Designing a nanobody against the RNA-binding protein KhpA

The target, KhpA: MGELVEIIAKALVDNPDEVEVNEIEGTQSVIIELKVAEEDMGKIIGKQGRIAKAIRTVVKAAAIKENKRVVVEIIQ

The starting nanobody, numbered sequentially along its chain: QVQLVESGGGSVQAGGSLRLSCAASGYTSTIRNMGWFRQAPGKEREGVAALRTSTGETYYADSVKGRFTVSLDNAKNTVYLQMNSLKPEDTALYYCAALVIYGTVRLRESRWQYWGQGTQVTVSA

This is the structural model for those sequences.
Amino acid sequence: MGELVEIIAKALVDNPDEVEVNEIEGTQSVIIELKVAEEDMGKIIGKQGRIAKAIRTVVKAAAIKENKRVVVEIIQ
Amino acid sequence: QVQLVESGGGSVQAGGSLRLSCAASGYTSTIRNMGWFRQAPGKEREGVAALRTSTGETYYADSVKGRFTVSLDNAKNTVYLQMNSLKPEDTALYYCAALVIYGTVRLRESRWQYWGQGTQVTVSA
């Protein structure tokens, strides 16, 4: 799931080399922390949070395949 | 959470070869990249080679391209550095390092999270 988020984020931002994804795995859950360059935050969030919501939807769908709950946090 | 132990250092004459090993233990499934760094006396530690564990993609400093090869044995959680055509300027303490964060692989010391103790390589003229 973390590699999926990395690929998506790199495709959306102007500074792909600043993309970092930390995957923190628990027994029933996964926390994915996405960090991007400050100037790329708007591209990851999108208007009214639409891009962030789409990312979370795709990652949530992938998490079903692994029987885990997932939370994606976009961090500064 | 991740421990790294290097081995294979030693002394060799210029033109010779050495193979370094780095055995990873602990939470090895979280390792996204493994790499080799070196520090010569009086100099800053510099990146030598790195490997992305998911793809096998490799990265080298210009000073070692064509002479050094980094490789991974997934079954043993061990990364290797094959060093050929060694030169006196390759003399250094060689460190293994690991990253548990996804991102672009860089040979910048400040991004690497776990480090081994180092193994000495000495190349005499």

All structures and binding outcomes here are computer predictions, not measurements.

What do R52H/T104V, in CDR2 and CDR3, do to the starting nanobody? They are predicted to be severely damaging, so the starting sequence remains the working design. Binder Arg52 forms salt bridges with target Glu3 and Glu6, while binder Thr104 hydrogen-bonds to target Lys10 and Asp17. The variant cannot be placed reliably on the target. Histidine is shorter than arginine and mostly neutral, and valine lacks a hydroxyl, so either substitution could be responsible.

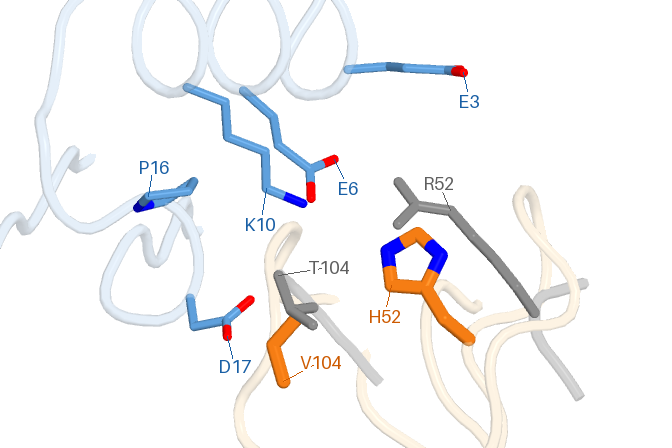
R52H/T104V, with old side chains gray, new ones orange, and target Glu3, Glu6, Lys10, Pro16 and Asp17 blue. These views use one predicted model apiece and draw its polar contacts as dashes; the text goes by what most predictions agree on, which may be fewer bonds.

How does the CDR3 pair T104Y/R106Q fare? It comes out far behind in the prediction and is dropped. Binder Thr104 and Arg106 both rest against target Asp17, and Arg106 also bonds to that residue's backbone and pairs with target Glu18. No dependable complex emerges, but tyrosine may be too bulky here, and glutamine gives up a charge suited to this acidic patch.

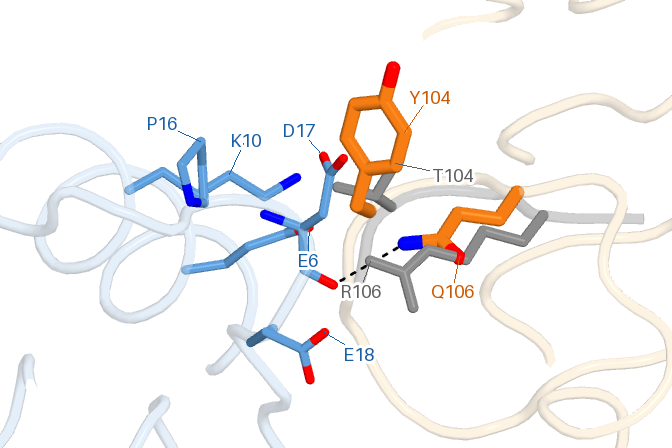
T104Y/R106Q beside target Lys10, Asp17 and Glu18.

What follows from R52K/Y102F, in CDR2 and CDR3? A heavily damaging effect is predicted, and neither is kept. Binder Tyr102 lies against target Gly2, Glu3, Glu6 and Val21. Phenylalanine retains its ring without the hydroxyl, while lysine retains the charge of binder Arg52 without the broad guanidinium group that may help span the target's glutamates. The variant's placement is uncertain, and the two effects cannot be separated.

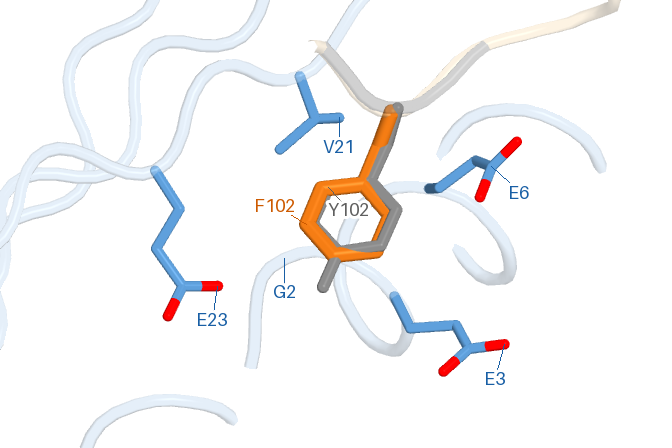
Y102F among target Gly2, Glu3, Glu6, Val21 and Glu23.

Where does R52Q/T104S stand against the working design? It falls far behind in the prediction, with no convincing bound arrangement, and is discarded. Glutamine cannot reproduce the salt bridges from binder Arg52 to target Glu3 and Glu6. Serine keeps the hydroxyl of binder Thr104 but loses a methyl group that may help it fit against target Asp17. The missing charge is a plausible cause, though this trial does not isolate it.

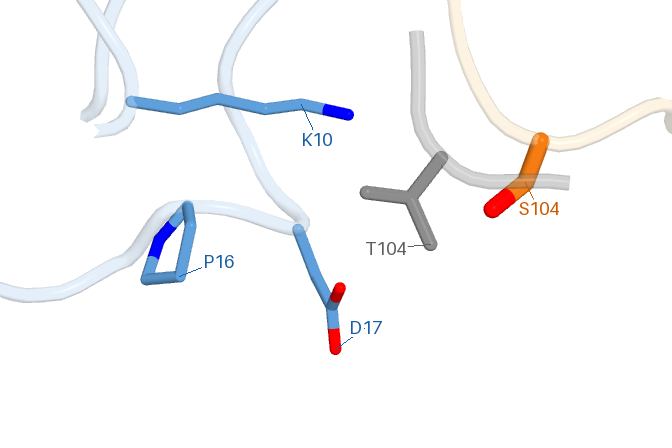
T104S near target Lys10, Pro16 and Asp17.

What is the effect of N33Q/G103A, in CDR1 and CDR3? The pair is predicted to be strongly advantageous and enters the working design. Binder position 33 has no stable target contact before or after. Binder Ala103 keeps glycine's backbone hydrogen bond to target Glu6, and binder Arg106 gains a salt bridge to target Asp17. Alanine restricts backbone motion and may steady the loop, although Gln33 could also contribute indirectly.

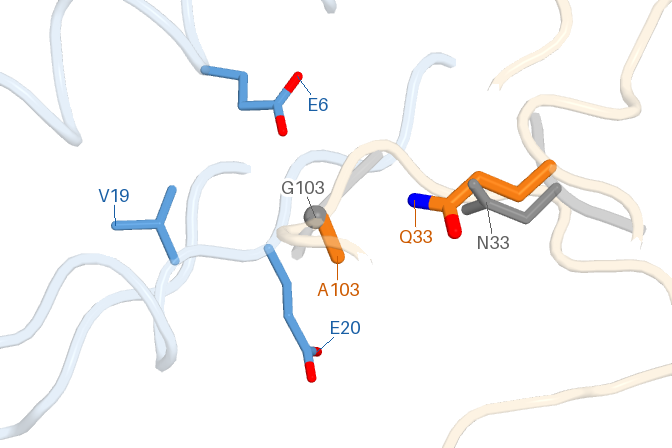
N33Q/G103A with target Glu6, Val19 and Glu20.

How does CDR3 respond to Y102W/R108S? These substitutions are predicted to be tolerated, finishing about level, and are not adopted. Binder Trp102 preserves tyrosine's packing and its backbone hydrogen bond with target Val21, and adds a hydrogen bond to target Glu23. Meanwhile, the glancing contact of binder Arg108 with target Glu18 disappears, as does the salt bridge from binder Arg106 to target Asp17. A larger ring seems to fit, with gains and losses perhaps cancelling.

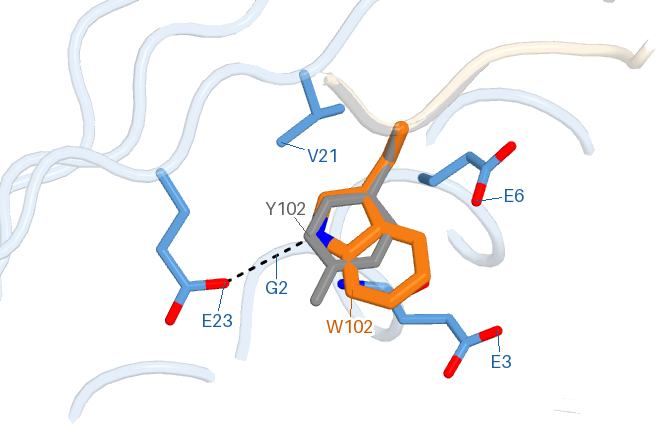
Y102W among target Gly2, Glu3, Glu6, Val21 and Glu23.

What happens with R32V/S54T, in CDR1 and CDR2? The prediction puts this variant far behind, and it is set aside. Binder Arg32 only grazes target Glu23, whereas binder Ser54 hydrogen-bonds to target Glu3. Threonine's extra methyl might disturb that bond, or valine might forfeit a longer-range charge attraction, but there is no trustworthy structure to decide between them.

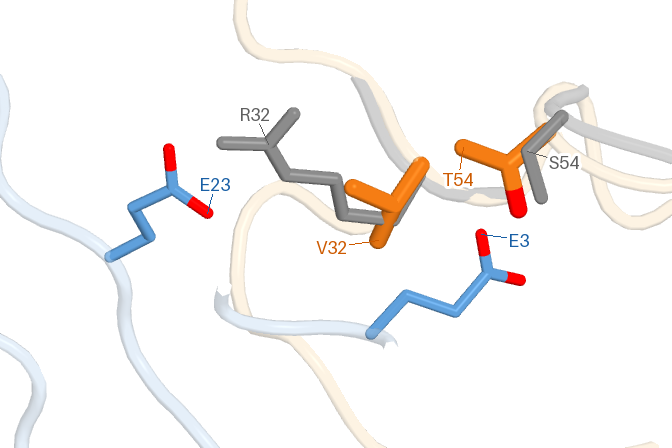
R32V/S54T overlaid on the earlier design's pose, with target Glu3 and Glu23.

What does Y102K do on its own? It is predicted to be highly damaging, so tyrosine stays. The ring of binder Tyr102 covers a surface formed by target Gly2, Glu3, Glu6 and Val21, and with lysine the nanobody finds no well-defined position. Since tryptophan is accommodated, this site probably needs broad aromatic packing more than a positive charge, despite the nearby glutamates.

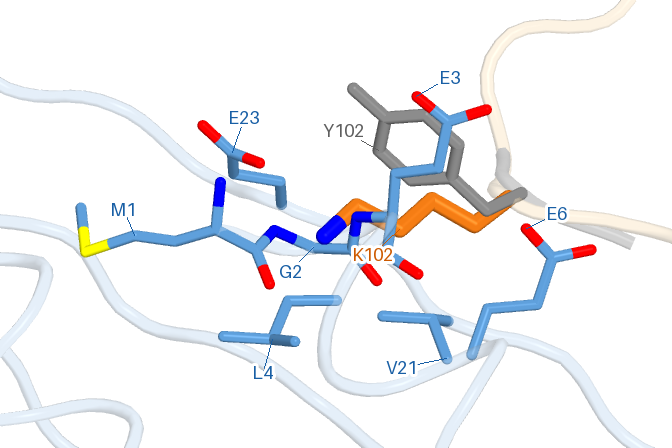
Y102K overlaid on the earlier design's pose, with target Gly2, Glu3, Glu6 and Val21.

How does T104I/R111K, within CDR3, compare? It comes out far behind in the prediction and goes no further. Binder Thr104 hydrogen-bonds to target Lys10, while binder Arg111 bonds to the backbone of target Asp17 and both packs against and pairs with target Glu20. Isoleucine has no hydroxyl, and lysine may be unable to link arginine's partners. Either could explain why the modelled complex is unreliable.

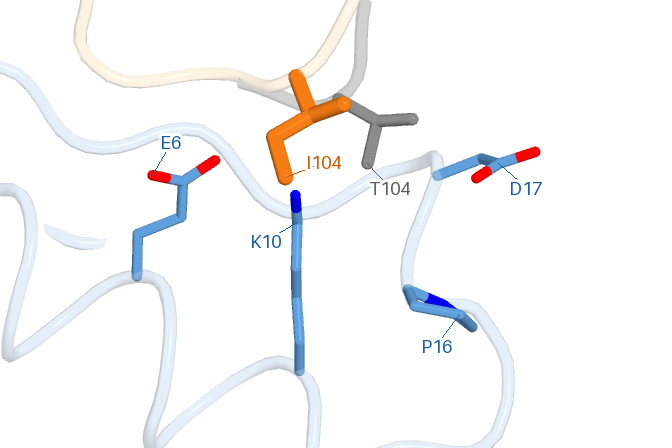
T104I overlaid on the earlier design's pose, with target Lys10 and Asp17.

What comes of S54L/T104N? The predicted effect is very damaging, leaving the working design unchanged. Leucine's side chain cannot replace the hydrogen bond from binder Ser54 to target Glu3. Asparagine is polar but may not meet target Lys10 as binder Thr104 does. With the variant's orientation unresolved, both explanations remain tentative.

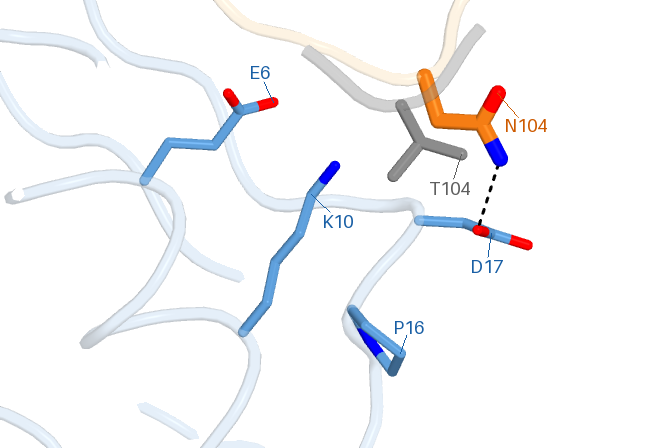
T104N near target Glu6, Lys10, Pro16 and Asp17.

Where does R32S/A103T land? Far behind in the prediction, so it is not retained. Serine removes the charge of binder Arg32, which brushes target Glu23. Binder Ala103 sits close enough to bond to target Glu6 through its backbone, so a branched threonine could crowd or distort the loop. No credible complex is available to show which substitution matters more.

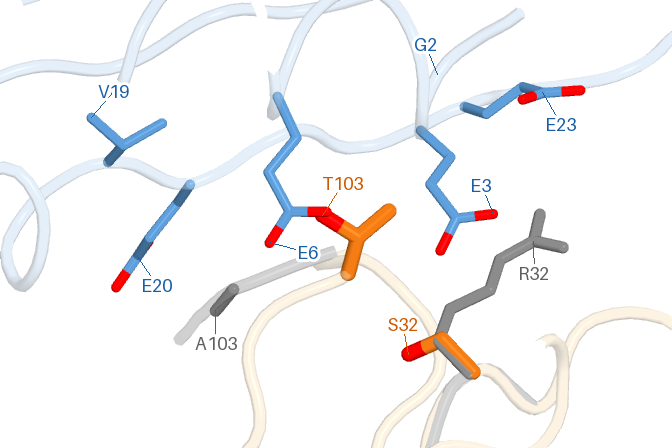
R32S/A103T overlaid on the earlier design's pose, with target Glu6, Val19, Glu20 and Glu23.

What does Q113R, near the end of CDR3, bring about? It is predicted to be advantageous and joins the working design. Neither glutamine nor arginine at this binder position touches the target consistently, so direct contacts do not explain the gain. General attraction to the acidic target surface is one possibility.

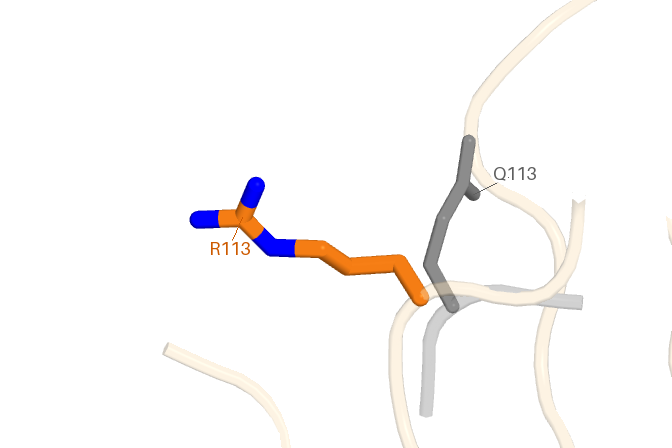
Q113R, with no target residue close enough to be drawn.

How does T55E in CDR2 turn out? The substitution is predicted to be sharply damaging and is rejected. Binder Thr55 makes only marginal contact with target Glu3, and glutamate puts a negative charge beside that acidic residue. Binder Arg111 also loses its hydrogen bond to the backbone of target Asp17. Repulsion at the edge probably unsettles the wider interface.

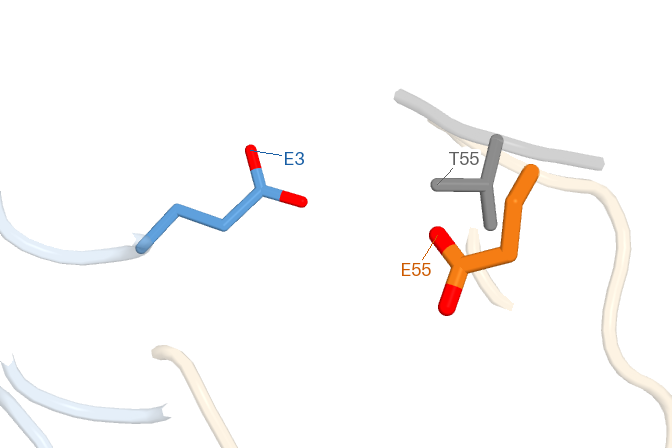
T55E beside target Glu3.

What results from L99A/W112F in CDR3? The pair comes out ahead in the prediction and is carried forward. Neither binder position has a lasting target contact before or after, and binder Thr104 loses a hydrogen bond to target Asp17, so the contacts leave the improvement unexplained. One or both smaller side chains may let the loop settle differently.

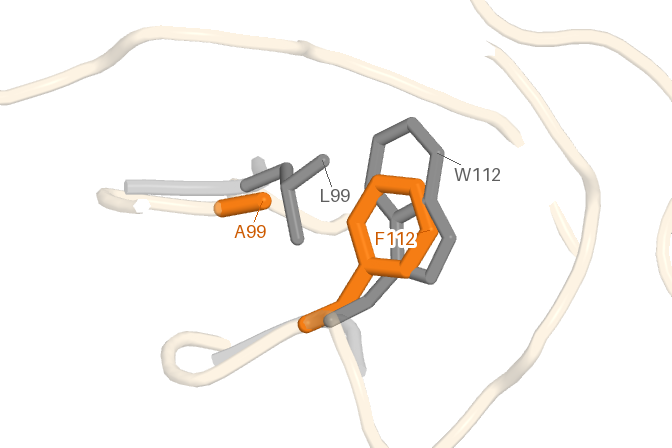
L99A/W112F, with no target residue near enough to show.

How do R52Y/R106M affect the working design? They are predicted to be severely damaging, and both arginines stay. Binder Arg52 pairs with target Glu3 and Glu6, and binder Arg106 with target Asp17. Neither tyrosine nor methionine can form salt bridges, which plausibly accounts for the lack of a clear binding arrangement.

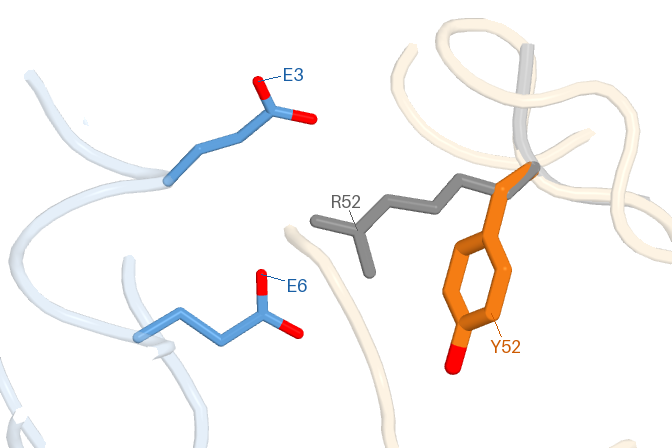
R52Y overlaid on the earlier design's pose, with target Glu3 and Glu6.

What about R52K/R111N? This variant trails far behind in the prediction, cannot be positioned with confidence and is dropped. Asparagine lacks the reach and charge that binder Arg111 offers target Glu20, and lysine may imitate binder Arg52 poorly at target Glu3 and Glu6. Both trials containing R52K fare badly, which suggests, without proving, that charge alone is insufficient there.

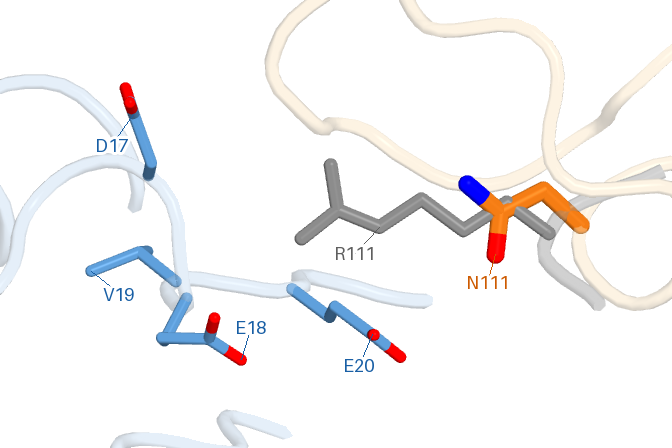
R111N near target Asp17, Glu18, Val19 and Glu20.

The best design overall carries N33Q/L99A/G103A/W112F/Q113R. It comes out far ahead of the start in the prediction, with a confidently modelled interface.

Its sequence is: QVQLVESGGGSVQAGGSLRLSCAASGYTSTIRQMGWFRQAPGKEREGVAALRTSTGETYYADSVKGRFTVSLDNAKNTVYLQMNSLKPEDTALYYCAAAVIYATVRLRESRFRYWGQGTQVTVSA

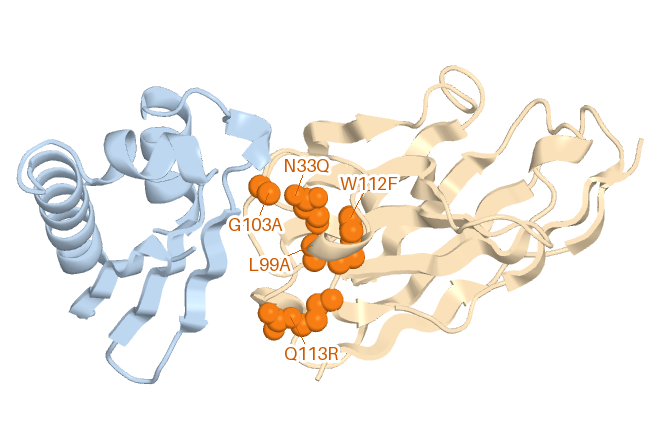
The whole final complex, with the target pale blue, the binder pale orange and side chains that differ from the start as orange spheres.

Against this largely acidic face of KhpA, the predictions favor an aromatic anchor surrounded by arginines and small polar side chains. Binder Tyr102 covers target Gly2, Glu3, Glu6 and Val21, with tryptophan apparently acceptable too, and binder Ile101 rests on target Glu20 and Asn22. The salt bridges run from binder Arg52 to target Glu3 and Glu6, and from binder Arg106, Arg108 and Arg111 to target Asp17, Glu18 and Glu20, respectively. Binder Ser54 and Thr104 supply hydrogen bonds to target Glu3 and Lys10, respectively.

The predictions favor keeping arginine at binder positions 52, 106 and 111 and small hydroxyl-bearing residues at 54 and 104, although these are only ever changed in pairs of substitutions. The clearest things to avoid are lysine in place of the ring at 102 and a negative charge at 55. The predicted gains come from leaving the main contact side chains intact and adjusting their surroundings in the binder: alanine at 103 together with glutamine at 33, arginine at 113, and smaller hydrophobic residues at 99 and 112 together.